# Interface mutations in a nanobody against a DUF4326 domain-containing protein

The site on this DUF4326 domain-containing protein posed a mixed chemical problem. Nonpolar side chains lay among charged ones on a helical surface, next to loops bearing aromatic rings and polar groups. A binder had to cover this surface while compensating for the water it displaced from charges and hydrogen-bonding groups. All structures and outcomes described here were computed predictions, not measurements.

Target sequence: MGKVVNLYKEPYDVYIGRPGKGQTGYFGNPITVGKPCPLCNQTHNLSDTLICYERYLRNRIETDERFRLAVKSLQDKTLGCFCKPKPCHGDVLLTVAGELNDHS

Starting nanobody (VHH): EVQLQASGGGLVQPGGSLRLSCAASGIPVSILLISWYRQAPGKQREVVATIFSNGGTEYQDSVEGRFTISRDMAKNTVYLQMNSLKPEDTAVYFCNALNLLKRVRDYWGQGTQVTVSS

Folding the sequences together gives this model.
């Protein structure tokens, strides 16, 4: 089973944070707490950013087959983020990856 | 530096077979997500077959049962065996590799033409 870790505290396979420091941000959350959300233009707390993030993620999977395959491949990976132990978009990623690997 | 070399295309009659090869250098194929894509004239590039790093496979519905993706670790090469070819399989075929470990990177091989015509 995959898991999400704080990359400062544990080893990880896949970086899921935002762009920077040689990272493209391929799996990053574009929705920032306290700033206008690029999807709905509202300013969100953490819980609301994860709700909008899930909508963003599912839409991207539907419209970008390569991204869908990449997310599907995360099911067995350790995902590294900066935000654990707080709730994290990586938790949403693993939930959706699990769904993509279930038989349709 | 990761490089992908795609080959094996050609002209074949309907019902025929071809095997495409995607030879990788610079990184083991065993850690990559590798997909074959195709692009027919006037159409968008579409994924046809995928092999995951754990060895699992996935196929587009229109090719399932006719196409098989596989890999040879010793030759560091991924194959697409295409059987029972149809005119609608005519396209330029590309291999794509995605390395998800630590830093996400992708790489595309050059296209190889497959033409199915009587």
């Amino acid at each position: 089973m995959g898991k999400v870790v704080n990359l400062y505290k544990e080893p990880y396979d896949v970086y899921i944070g935002r762009p920077g420091k040689g990272q493209t941000g391929y799996f990053g959350n574009p929705i920032t707490v306290g700033k206008p959300c690029p999807l709905c233009n509202q300013t969100h707390n953490l819980s609301d950013t994860l709700i909008c993030y899930e909508r963003y993620l599912r839409n991207r999977i539907e419209t970008d087959e390569r991204f869908r395959l990449a997310v599907k491949s995360l099911q067995d990976k350790t995902l590294g983020c900066f935000c654990k132990p707080k709730p994290c978009h990586g938790d949403v990623l693993l939930t959706v990856a699990g769904e993509l690997n279930d038989h349709s | 530096e990761v490089q992908l070399q795609a080959s094996g295309g050609g002209l074949v009659q309907p019902g025929g077979s071809l095997r495409l090869s995607c030879a990788a250098s610079g990184i083991p194929v065993s850690i990559l997500l590798i997909s074959w894509y195709r692009q027919a004239p006037g159409k968008q590039r579409e994924v046809v077959a995928t092999i995951f790093s754990n060895g699992g496979t996935e196929y587009q519905d229109s090719v399932e049962g006719r196409f098989t993706i596989s890999r040879d670790m010793a030759k560091n090469t991924v194959y697409l065996q295409m059987n029972s070819l149809k005119p609608e399989d005519t396209a330029v075929y590309f291999c794509n590799a995605l390395n998800l470990l630590k830093r996400v990177r992708d790489y595309w091989g050059q296209g190889t033409q497959v033409t199915v015509s009587s």

Numbering ran sequentially along each chain rather than following an antibody scheme. All mutations were in the nanobody, and each variant was compared with the parent sequence, meaning the best design up to that point.

## L to R at position 98 and R to F at position 103

Both mutations fell in CDR3, where L98 had rested on target A70 and R103 on target G22 and Q23. The variant underperformed the parent sequence in silico by a wide margin and was discarded. Its placement was too uncertain to assign contacts. Putting a charge against the nonpolar target A70 may have been costly, but the two effects could not be separated.

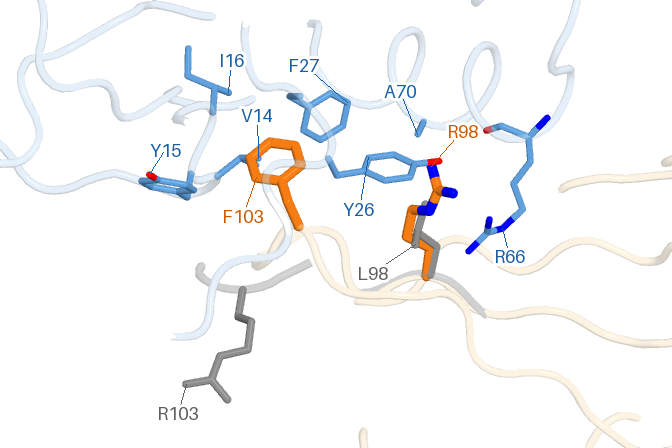
L to R at position 98 and R to F at position 103, overlaid on the parent pose, with old side chains gray, new ones orange and target residues, including Y26, F27 and A70, blue. Each close-up shows one of several predicted models, with close polar atoms joined by dashes; the text counts only contacts that most of the models share.

## L to V at position 100 and R to T at position 103

In CDR3, L100 had touched target F27, while R103 lay against target G22 and Q23. This pair outperformed the parent sequence in silico and was carried forward. V100 contacted target V14, F27 and K77, and T103 hydrogen-bonded to target Q23. Nanobody L101 also reached target K77, although nanobody V47 lost target L69. The shorter valine may have let the loop settle closer, but either mutation could have supplied the gain.

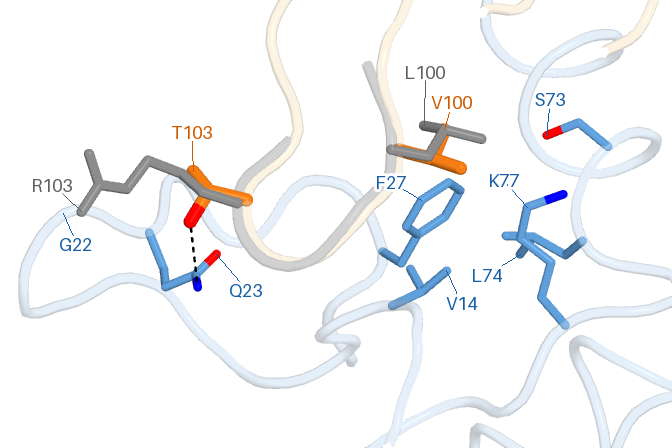
L to V at position 100 and R to T at position 103, with target V14, Q23, F27 and K77.

## L to I at position 33 and S to D at position 53

L33 in CDR1 had leaned on target L69, and S53 in CDR2 had hydrogen-bonded to target K77. The variant outperformed in silico and became the parent sequence. I33 now touched target S73, D53 formed a salt bridge with target K77, and framework W108 met target R66. Pairing the lysine with a carboxylate was a plausible source of the improvement, though it was not tested alone.

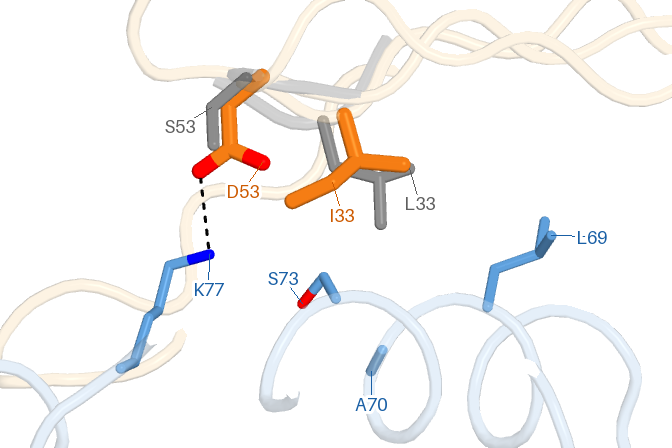
L to I at position 33 and S to D at position 53, with target L69, S73 and K77.

## I to M at position 33 and D to F at position 53

These mutations replaced the isoleucine against target S73 and the aspartate paired with target K77. In silico, the variant underperformed severely, so I33 and D53 stayed. No reliable binding geometry emerged. Phenylalanine could not balance the lysine's charge and added considerable bulk, and the more flexible methionine may also have contributed.

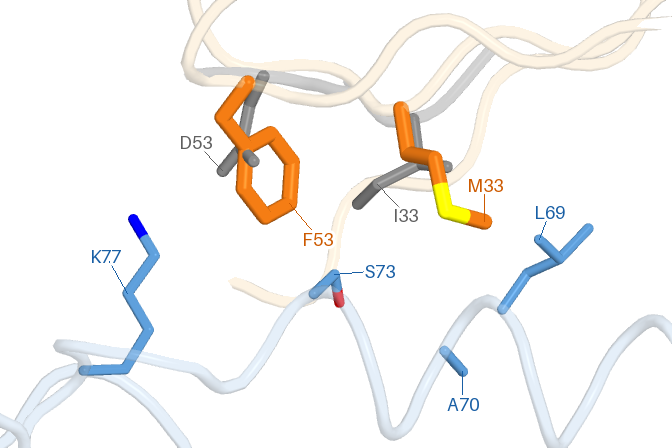
I to M at position 33 and D to F at position 53, near target L69, S73 and K77.

## K to F at position 102

K102 in CDR3 had lain against target Y12 and hydrogen-bonded to its backbone, while its own main chain bonded to those of target D13 and Y15. The variant roughly matched the parent sequence in silico and was not adopted. F102 lost the hydrogen bond to target Y12 but preserved the packing and main-chain bonds, suggesting that these mattered more than the lysine's charge.

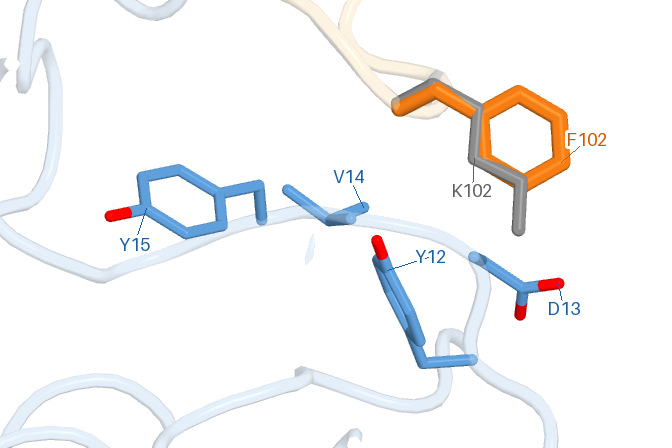
K to F at position 102, with target Y12, D13, V14 and Y15.

## D to N at position 53 and T to L at position 103

D53 had supplied the salt bridge to target K77, and T103 the hydrogen bond to target Q23. The double mutant greatly underperformed in silico and was dropped. It could not be placed on the target with confidence. Asparagine lacked the charge and leucine the hydroxyl, and either loss might have explained the result.

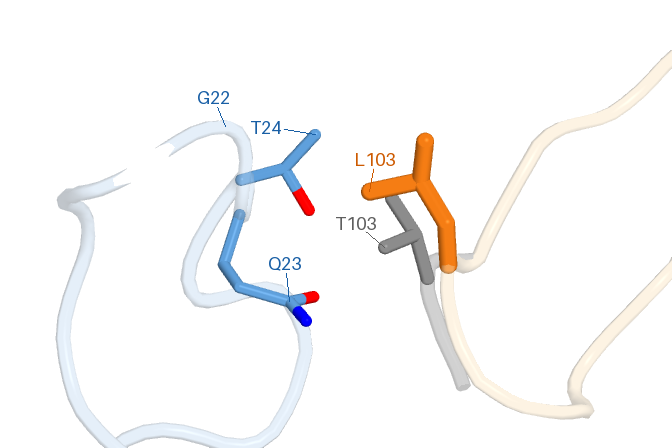
T to L at position 103, near target G22, Q23 and T24.

## L to M at position 98 and V to G at position 100

In the current parent sequence, L98 contacted target A70, and V100 sat among target F27, A70 and K77. Replacing both gave a variant that underperformed heavily in silico and was not kept. M98 touched target R66 and A70, but G100 only grazed target V14. Nanobody L101 lost target K77, and nanobody K102 lost its hydrogen bond to the target Y12 backbone. Glycine probably left a gap and loosened the loop, although a cost from methionine was not excluded.

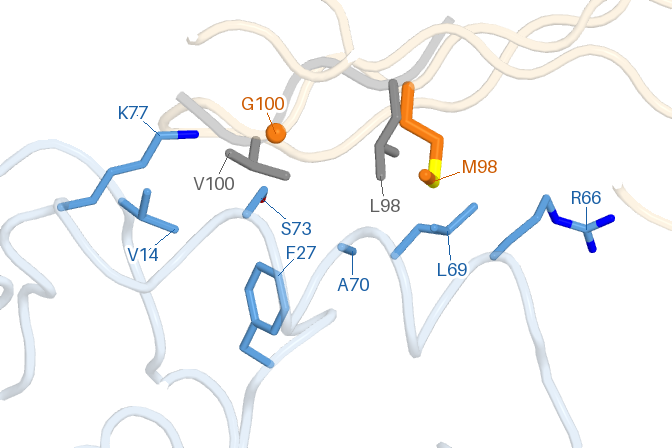
L to M at position 98 and V to G at position 100, with target V14, F27, R66, A70 and K77.

## V to L at position 100

This mutation restored the starting leucine where valine had touched target F27, A70 and K77. The reversion underperformed in silico, and valine was retained. L100 still met target F27 and A70, but neither it nor its neighbor L101 reached target K77. This single change supported a preference for valine, whose compact, branched shape apparently fitted the space better.

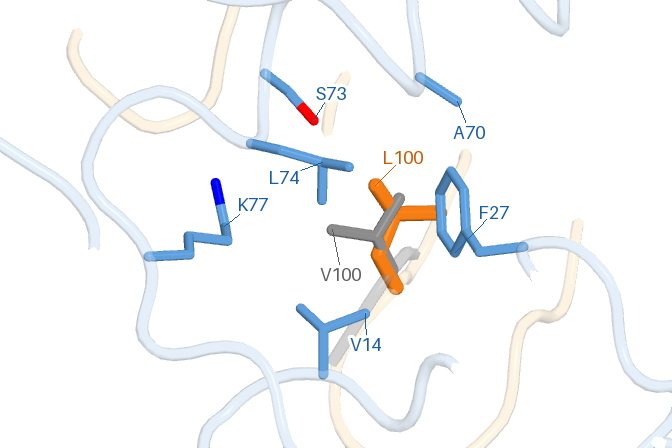
V to L at position 100, with target F27, A70, L74 and K77.

## V to F at position 104

V104 in CDR3 had contacted the aromatic target residues Y26 and F27. Phenylalanine outperformed it in silico and entered the parent sequence. F104 rested on target Y26 and no longer on F27, while nanobody V100 gained target L74. A broader ring surface against the tyrosine, perhaps with a small adjustment of the loop, was the likely benefit.

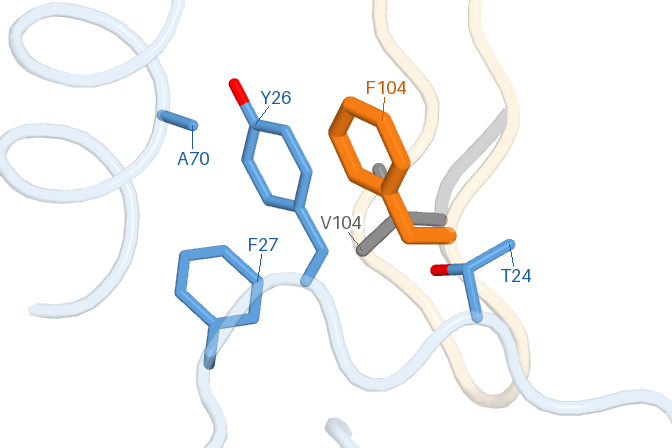
V to F at position 104, with target T24, Y26, F27 and A70.

## S to A at position 35 and T to S at position 50

S35 in CDR1 had only brushed target L69, whereas T50 in CDR2 had packed against it. Performance in silico was essentially unchanged, and the parent sequence stood. A35 and S50 reproduced those contacts, and nanobody L98 additionally touched target R66. Removing a hydroxyl and a methyl group seemed to disturb little here.

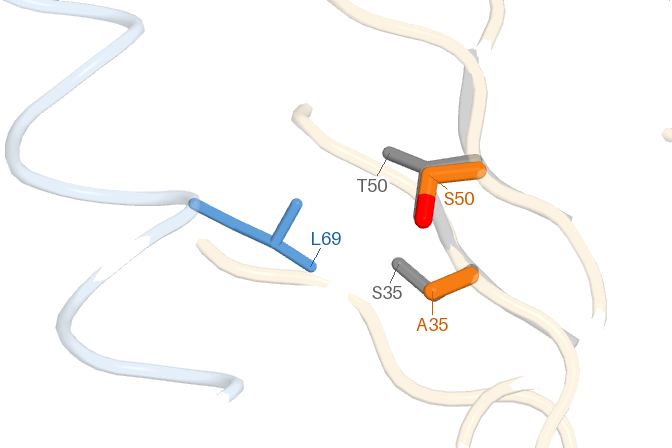
S to A at position 35 and T to S at position 50, beside target L69.

## D to N at position 53 and L to Y at position 98

D53 had paired with target K77, and L98 had covered target A70. This variant underperformed sharply in silico and was set aside. It yielded no dependable model of the complex. Loss of the charge, crowding by the tyrosine ring, or both may have been responsible.

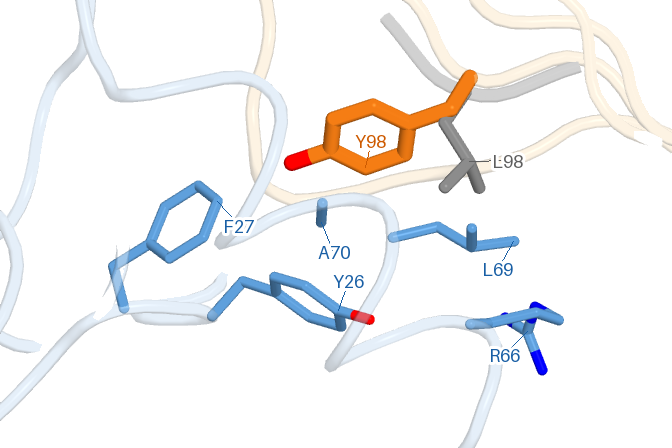
L to Y at position 98, overlaid on the parent pose near target Y26, F27, R66 and A70.

## K to Q at position 102 and D to Q at position 106

K102 had engaged target Y12, D13 and Y15, while D106, also in CDR3, had formed a salt bridge with target R66. With two glutamines, the variant underperformed by a large margin in silico and was rejected. Its orientation on the target was uncertain. Because position 102 had tolerated phenylalanine, the missing charge at 106 was the likelier cause, though this remained unproven.

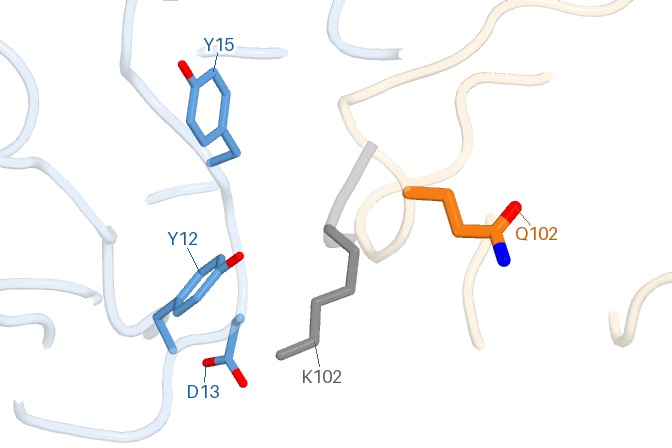
K to Q at position 102, overlaid on the parent pose near target Y12, D13 and Y15.

## K to R at position 102

The lysine had packed against target Y12 and bonded to the target backbone at Y12, D13 and Y15. Arginine performed comparably in silico, so K102 remained. Like phenylalanine, R102 gave up the hydrogen bond to target Y12 and kept the other interactions, again implying that this bond was dispensable.

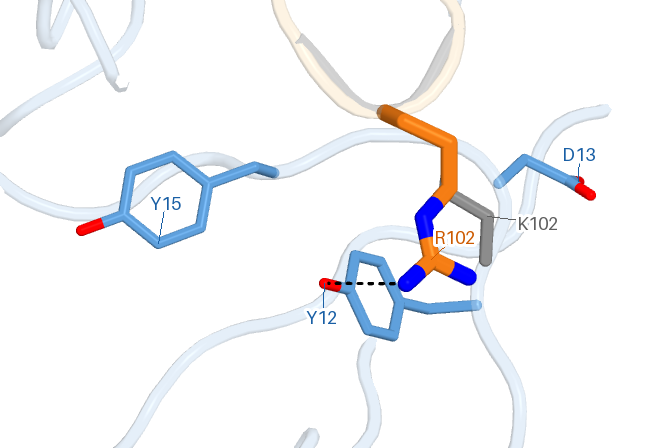
K to R at position 102, with target Y12, D13 and Y15.

## D to E at position 106

This mutation lengthened the acidic side chain paired with target R66. The variant was on a par with the parent sequence in silico and did not replace it. E106 maintained the salt bridge and also packed against the arginine. Charge therefore appeared more important here than exact reach.

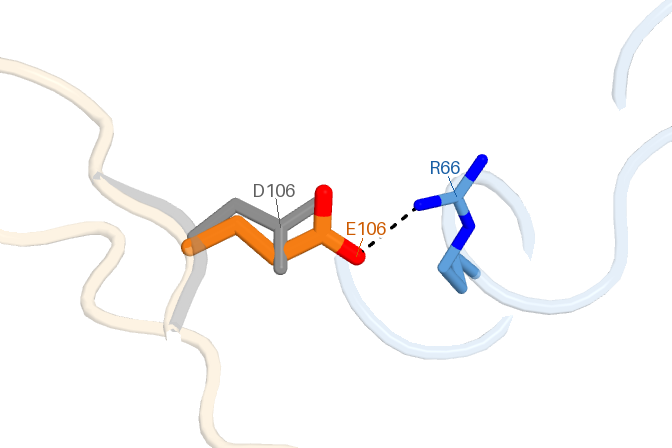
D to E at position 106, beside target R66.

## R to P at position 105

R105 in CDR3 had made only glancing contact with target G22. Proline underperformed drastically in silico, and arginine was kept. P105 had no persistent target contact. Nanobody L98 shifted from target A70 to R66 and nanobody L101 gained target D13, while framework Y37 lost target R66 and nanobody V100 lost target L74. These scattered changes suggested that proline, which restricts the backbone and lacks an amide hydrogen, had distorted CDR3.

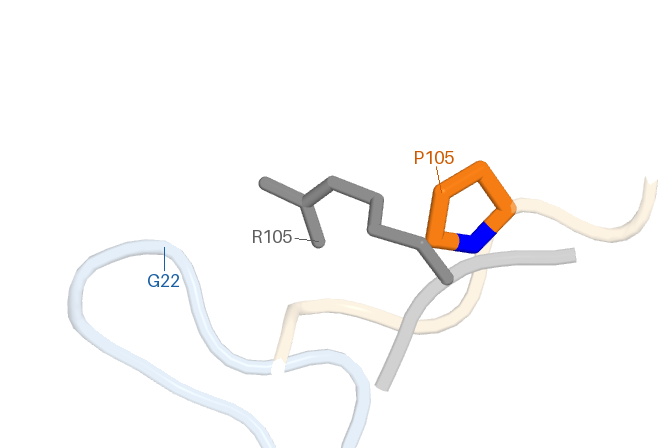
R to P at position 105, near target G22.

## T to R at position 103

The starting arginine was reinstated where threonine had touched and hydrogen-bonded to target Q23. The two were about level in silico, and T103 stayed. R103 instead lay against target G22 and bonded to its backbone, while nanobody L98 gained target R66. One polar contact apparently substituted for another, which pointed to V100 as the main source of the earlier paired improvement.

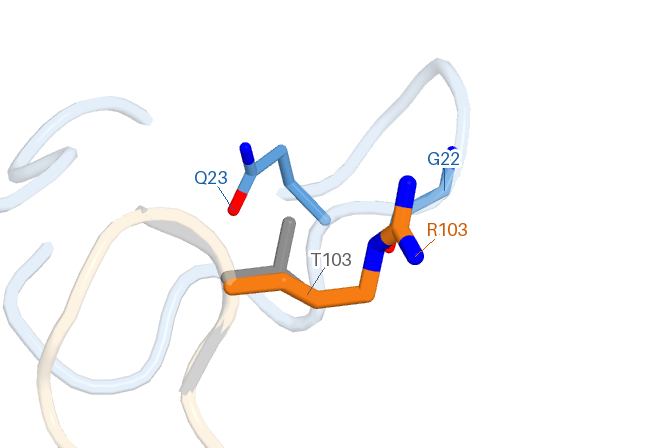
T to R at position 103, with target G22 and Q23.

## T to P at position 50 and L to F at position 98

T50 had rested on target L69, and L98 on target A70. The variant strongly underperformed in silico and was not carried forward. P50 still touched target L69, but F98 met target Y26 and R66 in place of A70. Nanobody V100 lost target L74 and K77, and framework Y37 lost target R66. Nanobody F104 gained target F27, while nanobody E58 approached the like-charged target E65. The bulky ring, a proline-distorted strand, or both may have displaced the binder.

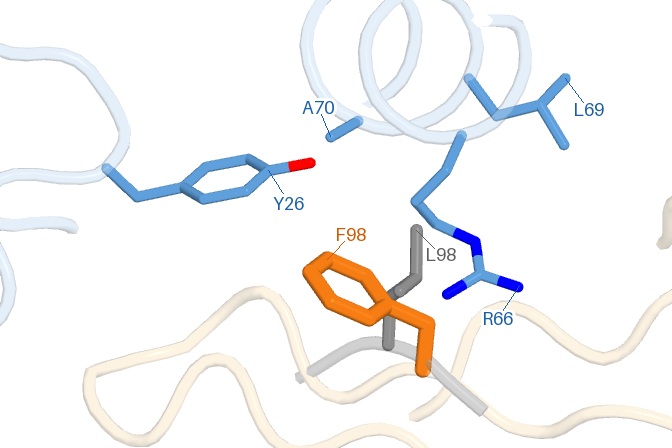
L to F at position 98, with target Y26, R66, L69 and A70.

## The resulting design and the target's preferences

The best design far outperformed the starting nanobody in silico, and its interface was predicted with confidence. It carried L to I at position 33, S to D at position 53, L to V at position 100, R to T at position 103 and V to F at position 104.

Final sequence: EVQLQASGGGLVQPGGSLRLSCAASGIPVSILIISWYRQAPGKQREVVATIFDNGGTEYQDSVEGRFTISRDMAKNTVYLQMNSLKPEDTAVYFCNALNVLKTFRDYWGQGTQVTVSS

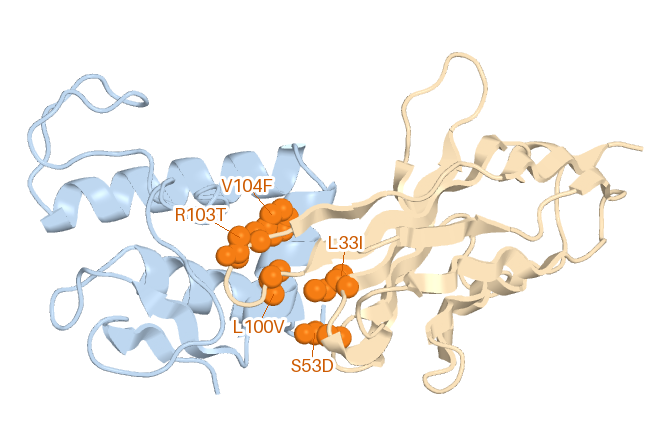
The whole final complex, with the target pale blue, the nanobody pale orange and side chains differing from the start shown as orange spheres.

The predictions favored a closely fitted nonpolar center. The clearest evidence supported nanobody V100 among target F27, A70, L74 and K77, and an aromatic F104 against target Y26. Nanobody L98 covered target A70, and nanobody T50 and F52 covered target L69.

Around that center, the models favored acidic side chains facing the target's basic ones: nanobody D53 opposite target K77, and aspartate or glutamate at position 106 opposite target R66. Nanobody E58 also paired with target R68 and K72, but was never varied. Position 102 accepted lysine, arginine or phenylalanine, each preserving main-chain bonds to target D13 and Y15, and position 103 accepted the hydrogen-bonding threonine or arginine.

The predictions argued directly against leucine at position 100 and proline at 105. They also disfavored removing the charge at 53 or 106, replacing L98, or introducing glycine at 100 or proline at 50, although each of those changes was seen only alongside a second mutation.